# Changing a minibinder against a histidine phosphotransferase

The target is a histidine phosphotransferase from Desulfovibrionaceae.

Target sequence: MSNKITVQVDEDLEDIMPRYLEIRHKELVELETAVQDQDFDQIRMLGHKLKGTGAAYGFEELTRLGNIIEDQAVEKIMENVPESTAQVRNYLENVEIEYVEMD

Starting binder: SLRRRKILFYVKFSELREEVVRRVRNVKGVDGEKLYEAIYNAVKSAEDDVENALVVGKGGKKLIVFIFKEPDEDEEKSELRILIRYEVDEDDDQ

Predicted starting complex, target first:
């Protein structure tokens, strides 16, 4: 069985979700590059963006991981950032969306 | 009790202020000018065409705004799709 993660998303957002996910993937690639470069300012900024763009859309795990990554970058604890980043990639690769009415 | 409400509309960037103020004029606890300023700032600072903002109104009322920008070389002609979600006390609507 796959490790699929179901995320419930407001059906009114359905038509923008392909673009939403494309942007998150672009941010993930930028984050992976920043981690390779040990660019703490960029890591912090990208973690903050993930935190701010996750939960509102139903992607609670992005907000959780974004907050962890932001904190790691602020404290300059580089040793844990690669694993946190890998968790973001795994999440985005395994998420499936269920569209729901949010009333 | 609290009920969720939604306002969904399309607007050209050049008309954003007037449309936002109009759309929320009857929403208790919401300052339409401050909401417009939050959306405007989100659009101007955005690196991407999908953005969101949290706006806090009077009495701690929370509005979650979702913004989708359709690109245009003339920013003033760019069209925005805006979804505003907020809560109201059902008794206040009666």
């Amino acid at each position: 069985m796959s490790n699929k993660i179901t995320v419930q998303v407001d059906e009114d957002l359905e038509d923008i979700m392909p673009r939403y996910l494309e942007i998150r993937h672009k941010e993930l690639v930028e984050l992976e590059t920043a981690v390779q470069d040990q660019d703490f300012d960029q890591i912090r900024m990208l973690g903050h963006k993930l935190k701010g763009t996750g939960a509102a859309y139903g992607f609670e795990e992005l907000t959780r991981l974004g907050n962890i990554i932001e904190d790691q970058a602020v404290e300059k604890i580089m040793e844990n950032v690669p694993e946190s980043t890998a968790q973001v990639r795994n999440y985005l690769e395994n998420v499936e969306i269920e569209y729901v009415e949010m009333d | 009790s609290l009920r969720r409400r939604k306002i969904l509309f399309y607007v050209k960037f050049s008309e954003l202020r007037e449309e936002v103020v109009r759309r929320v004029r009857n929403v208790k606890g919401v300052d339409g000018e401050k909401l417009y300023e939050a959306i405007y700032n989100a659009v101007k600072s955005a690196e991407d065409d999908v953005e969101n903002a949290l706006v806090v109104g009077k009495g701690g009322k929370k509005l979650i705004v979702f913004i989708f920008k359709e690109p245009d070389e003339d920013e003033e002609k760019s069209e925005l799709r805006i979804l505003i979600r907020y809560e109201v006390d059902e008794d206040d609507d009666q």

All structures and effects described here come from computational prediction, not measurement.

## Round 1: D48→L

Q: The binder's loop residue D48 forms salt bridges with target R19 and K26, rests against I23 and lies near the like-charged E27. What happens with leucine?

A: The predicted effect is strongly negative, so the starting binder remains the parent sequence. The variant cannot be placed reliably, suggesting that the salt bridges outweigh any repulsion from E27.

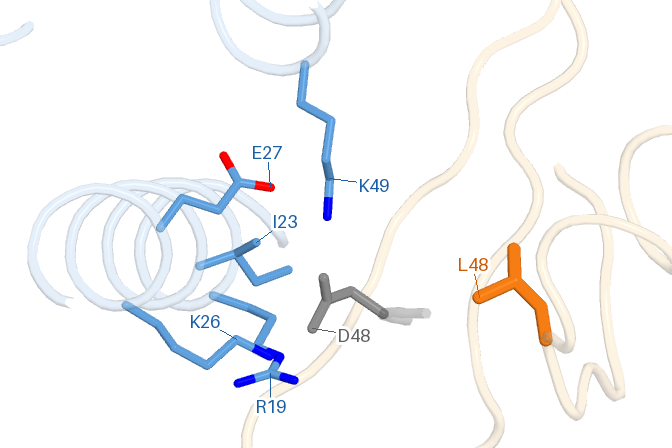
D48→L overlaid on the parent's pose, with the old side chain gray, the new one orange and target R19, I23, K26 and E27 blue. Only one of the repeated predictions is pictured each time, with dashes for its possible hydrogen bonds; a bond that most other predictions lack is treated as absent in the text.

## Round 2: V50→A

Q: On the binder's second strand, V50 nestles against target R19, I23 and Y57. How does alanine compare?

A: It scores below the parent sequence and is dropped. Its position on the target is uncertain, probably because a lone methyl group fills too little of this patch.

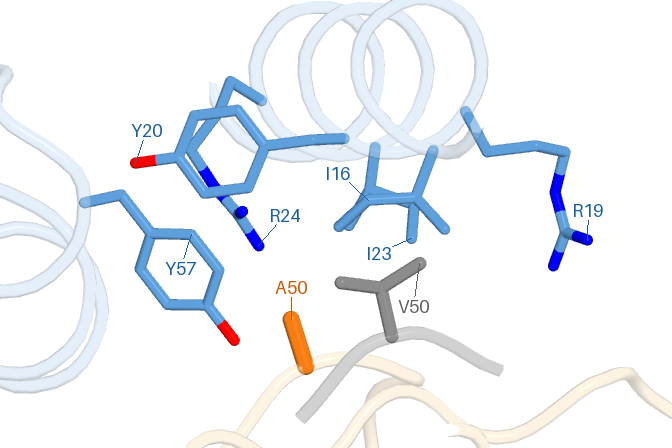
V50→A beside target R19, I23 and Y57.

## Round 3: F66→S

Q: F66, on the binder's third strand, lies against target L13, A56 and Y57. What does serine do here?

A: Serine scores far below the parent and is discarded. No dependable arrangement emerges; a small polar group presumably leaves this hydrophobic surface uncovered.

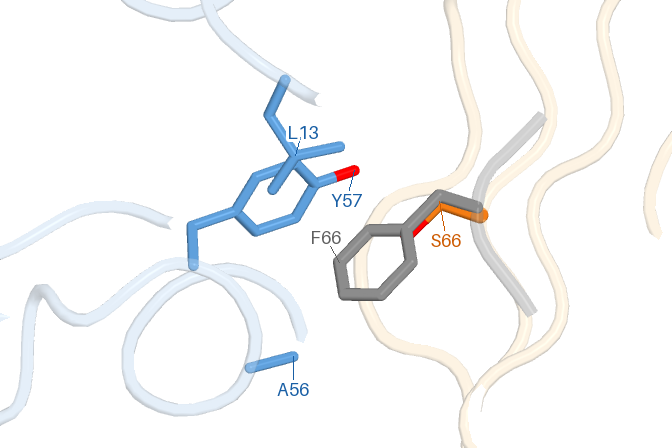
F66→S overlaid on the parent's pose, with target L13, A56 and Y57.

## Round 4: R4→W/V50→A

Q: Binder R4, on the first strand, grazes the target's terminal M102 and D103, while V50 meets target R19, I23 and Y57. What if they become tryptophan and alanine?

A: The predicted effect is negative, and neither change is kept. The docking is uncertain, as with V50→A alone, so tryptophan apparently fails to compensate.

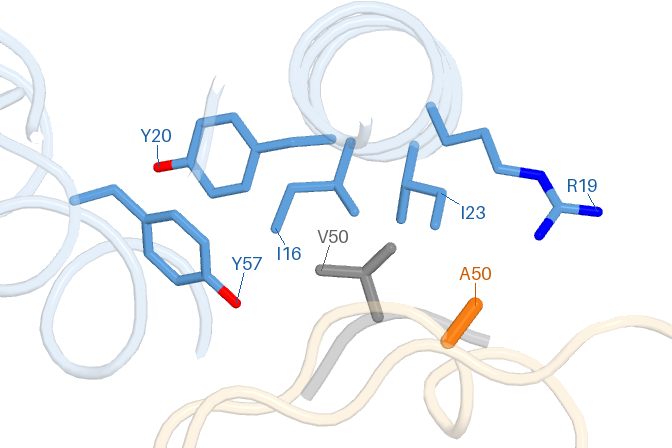
V50→A among target I16, R19, I23 and Y57.

## Round 5: V50→D

Q: Binder V50 touches the target's positively charged R19 as well as I23 and Y57. How does aspartate fare?

A: It scores far below the parent, which keeps valine. The complex is poorly defined, and the cost of burying a charge likely exceeds any attraction to R19.

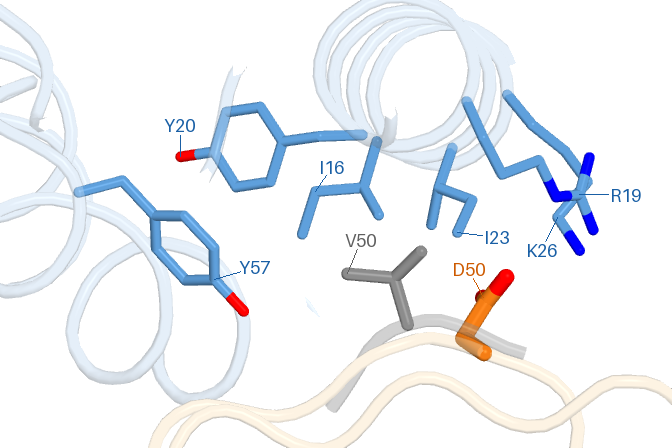
V50→D overlaid on the parent's pose, with target R19, I23 and Y57.

## Round 6: F68→L

Q: F68, on the binder's third strand, leans on target I16. What follows from substituting leucine?

A: The predicted effect is negative, so phenylalanine stays. The variant has no clear placement, perhaps because leucine lacks the ring's reach and breadth.

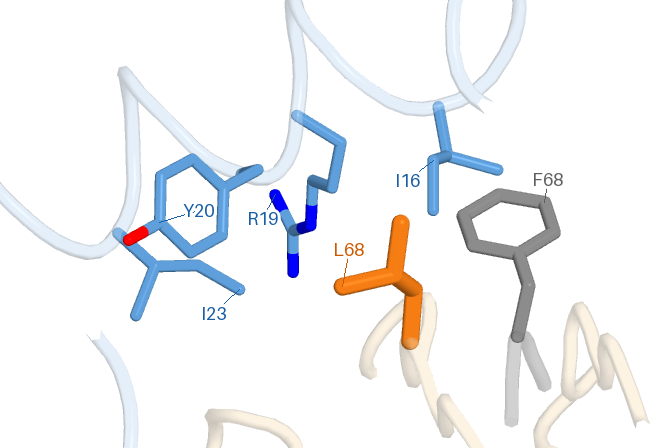
F68→L near target I16, R19 and Y20.

## Round 7: R4→M/E51→F

Q: Binder R4 brushes target M102 and D103, and second-strand E51 makes a backbone hydrogen bond to target Y57. What do methionine and phenylalanine do together?

A: The pair scores above the parent and becomes the new parent sequence. M4 and F51 keep the same contacts, while binder V50 now also reaches target Y20. The strand may sit more snugly, though this round cannot say which change is responsible.

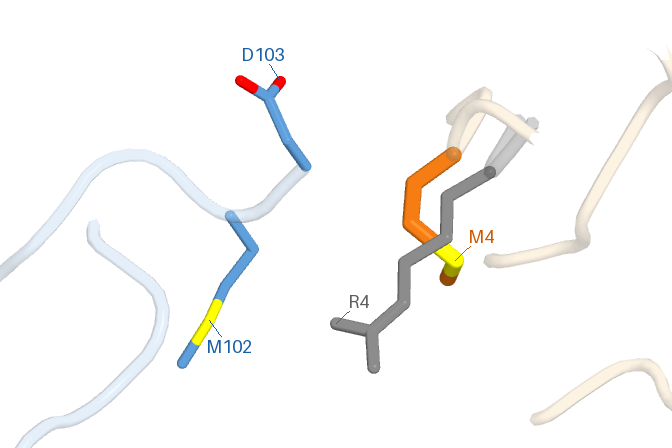
R4→M beside target M102 and D103.

## Round 8: K6→F/V50→W

Q: On the binder, first-strand K6 forms salt bridges with target D10 and D12, and V50 contacts target R19, Y20, I23 and Y57. What if both become aromatic?

A: The result scores far below the parent and is set aside, with no trustworthy placement. Lost charge pairing, crowding by tryptophan or both could be the cause.

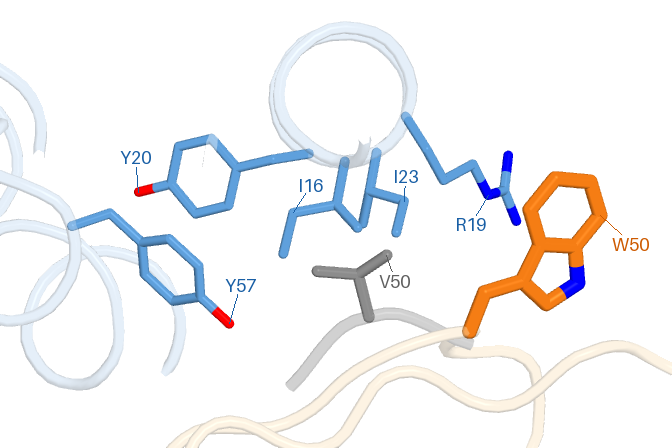
V50→W overlaid on the parent's pose, with target R19, Y20, I23 and Y57.

## Round 9: M4→R

Q: Binder M4 only skims target M102 and D103. What happens when arginine returns?

A: The predicted effect is about neutral, and the parent retains M4. Arginine skims the same residues, and binder N52 gains contact with target A56. This points to E51→F as the source of the gain in round 7.

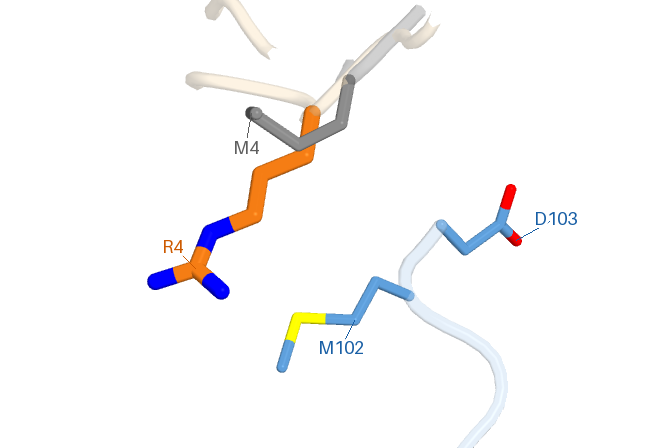
M4→R beside target M102 and D103.

## Round 10: R85→A

Q: R85, on the binder's fourth strand, makes a salt bridge with target D10. How does alanine perform?

A: Alanine scores below the parent and is not kept. It has no lasting contact with the target, so the missing charge pair is the likely cost.

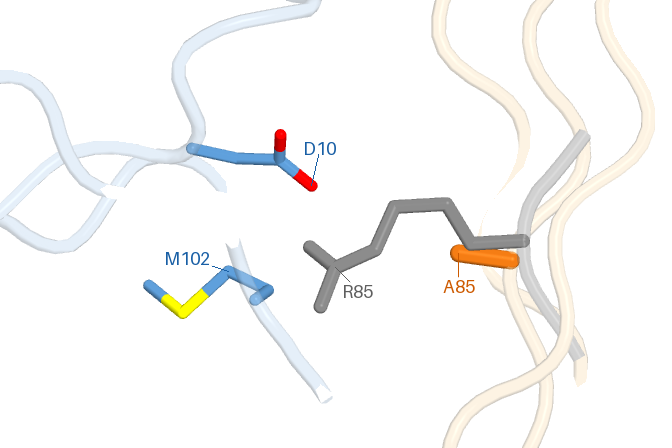
R85→A near target D10 and M102.

## Round 11: I64→T

Q: I64, on the binder's third strand, makes no consistent contact with the target. What does threonine do?

A: Its predicted effect is positive, and it joins the parent sequence. T64 lightly touches target A56, which hardly explains the gain. A smaller, more polar residue may suit the rim of the interface.

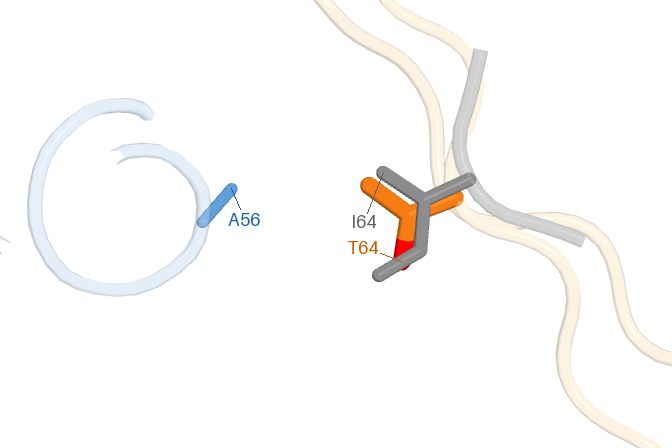
I64→T beside target A56.

## Round 12: E47→D/N52→P

Q: Binder loop residue E47 forms a salt bridge with target K49. Second-strand N52 hydrogen-bonds to the backbone of target G52 and touches Y57. What if they become aspartate and proline?

A: Together they score far below the parent and are dropped. D47 loses steady contact, and P52 rests on target T53 without the hydrogen bond. Binder D48 trades target K26 for K49, and binder F68 reaches target R19. Either change could account for the decline.

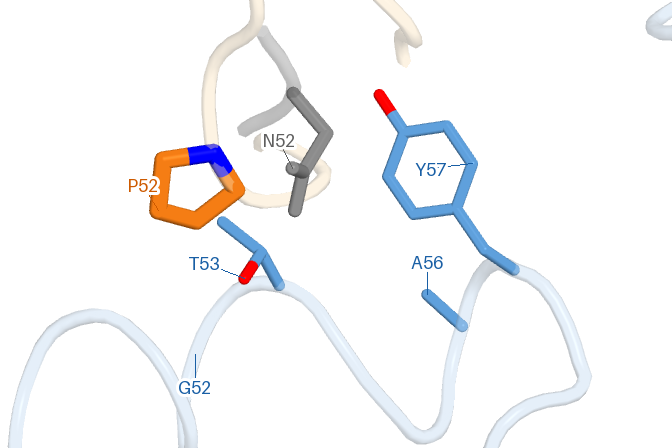
N52→P among target G52, T53, A56 and Y57.

## Round 13: K6→Q

Q: Binder K6 pairs with the target's acidic D10 and D12. How does glutamine compare?

A: The predicted effect is strongly negative, so lysine stays. The binder has no settled position. Since glutamine is polar but neutral, the positive charge appears to be what matters.

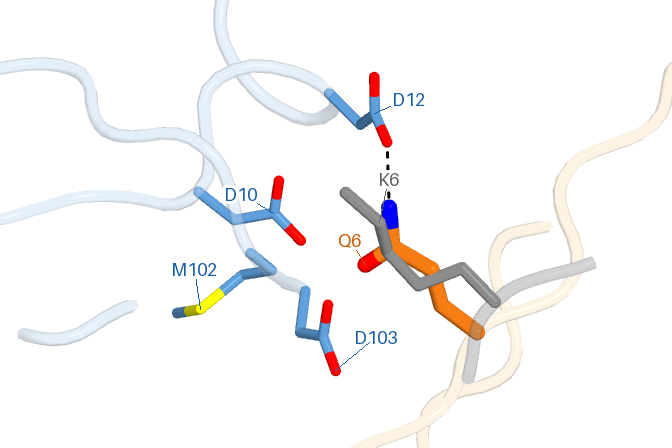
K6→Q near target D10 and D12.

## Round 14: D49→E

Q: Binder loop residue D49 lies against target R19 and forms a salt bridge with it. What does the longer glutamate do?

A: It scores about level with the parent, which keeps D49. Both interactions persist, suggesting that the loop and the flexible arginine accommodate either length.

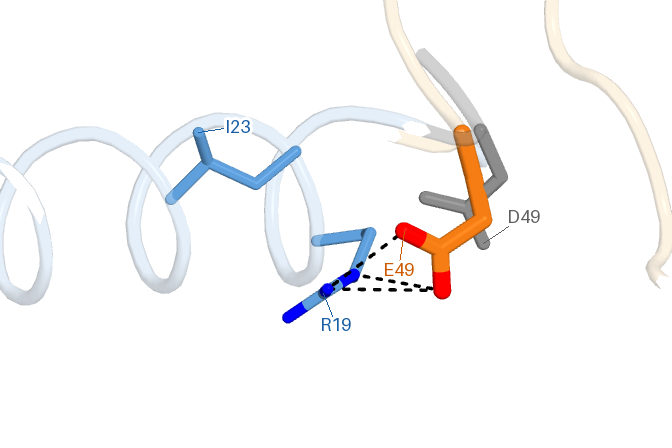
D49→E beside target R19 and I23.

## Round 15: N52→P

Q: Binder N52 bonds to the backbone of target G52 and contacts Y57. What does proline do by itself?

A: It scores far below the parent and is rejected, so it alone could explain round 12. P52 touches only target T53. Proline cannot donate the hydrogen bond and may also distort the strand.

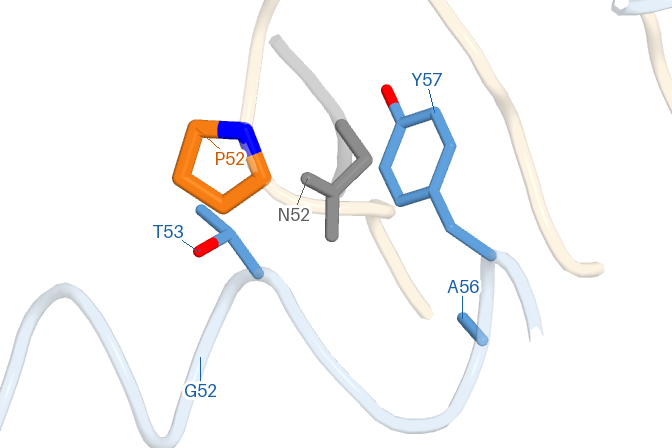
N52→P with target G52, T53, A56 and Y57.

## Round 16: F66→L

Q: Binder F66 covers target L13, A56 and Y57. How does leucine fare there?

A: Leucine scores above the parent sequence and is carried forward. It keeps those partners, while binder N52 gains a hydrogen bond to target T53 and packing with T53 and A56. Binder R81 loses its bond to the backbone of target D12, and binder L83 eases away from target L13. Unlike serine, leucine preserves the hydrophobic contact, and being smaller than phenylalanine, it may let the second strand settle closer.

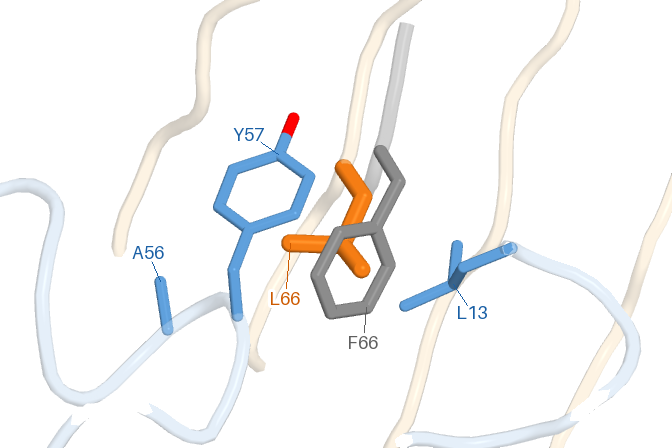
F66→L beside target L13, A56 and Y57.

## Round 17: F51→Y

Q: Binder F51 makes a backbone hydrogen bond to target Y57. What comes of adding tyrosine's hydroxyl?

A: The predicted effect is strongly negative, and F51 stays. The backbone bond survives, but binder N52 loses target T53, and binder T64 loses its packing with target A56. Binder F68 and L83 gain target R19 and L13, respectively. The binder may shift, although the contacts do not reveal why a hydroxyl would cause this.

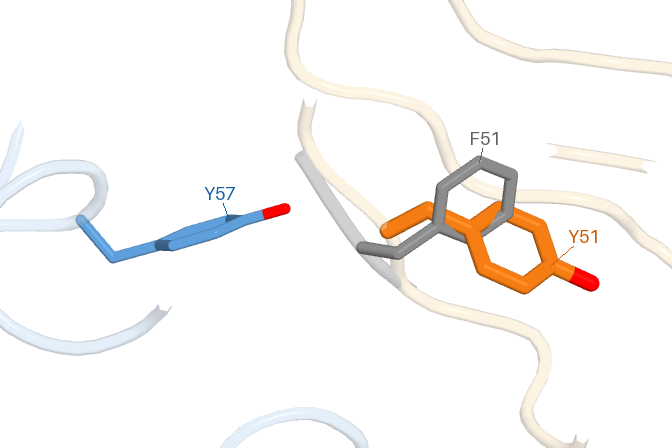
F51→Y beside target Y57.

## Round 18: R81→L/L83→E

Q: On the binder's fourth strand, R81 forms a salt bridge with target D15, and L83 grazes target D12 and L13. What if they become leucine and glutamate?

A: The variant scores far below the parent and is discarded, with its docking unresolved. Removing a positive charge and adding a negative one could both hurt beside this acidic stretch, but neither is tested alone.

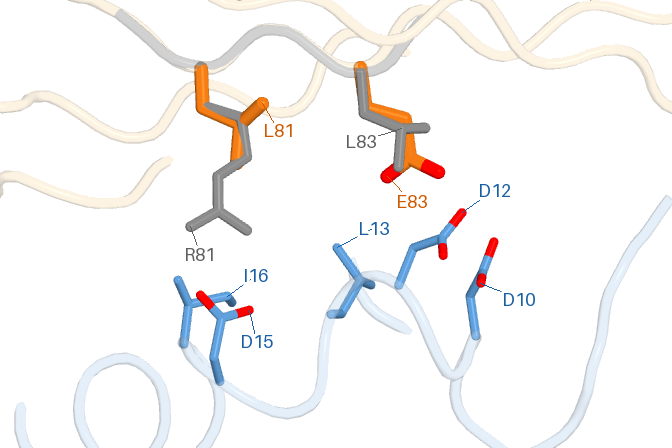
R81→L/L83→E overlaid on the parent's pose, with target D12, L13 and D15.

## R4→M/E51→F/I64→T/F66→L

The best design overall carries these four changes, scores far above the start and has a confidently predicted interface.

Final sequence: SLRMRKILFYVKFSELREEVVRRVRNVKGVDGEKLYEAIYNAVKSAEDDVFNALVVGKGGKKLTVLIFKEPDEDEEKSELRILIRYEVDEDDDQ

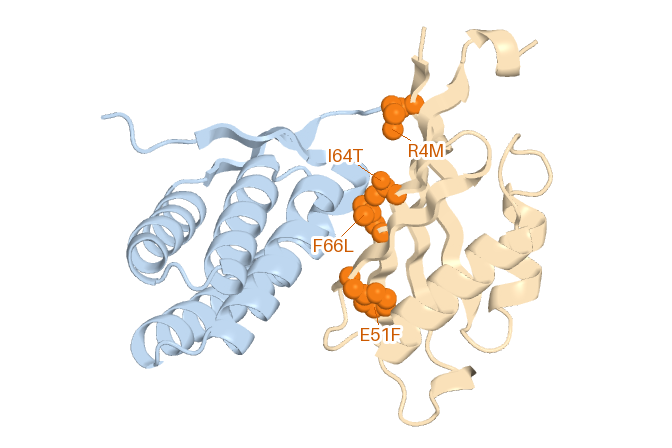
The whole final complex, with the target pale blue, the binder pale orange and side chains that differ from the start as orange spheres.

The predictions favor a hydrophobic center of carefully sized side chains. Binder V50 fits against target R19, Y20, I23 and Y57, while binder L66 and F68 together cover target L13, I16, A56 and Y57. Leucine is preferred to phenylalanine at 66, and the reverse holds at 68. Alongside them, the favored binder has phenylalanine at 51, threonine at 64 and asparagine at 52, which hydrogen-bonds to target G52 and T53.

Around this center, the predictions favor complementary charges. Binder K6 and R81 face target D10, D12 and D15, and the binder's acidic loop at 47–49 faces target K49 and R19. Binder R85 is preferred to alanine, although its salt bridge is not among the final contacts. Binder position 4 accepts arginine or methionine, and 49 takes either acid. The changes to avoid in the binder are neutralizing K6 or D48, shrinking or charging V50, and placing tyrosine at 51, proline at 52 or serine at 66.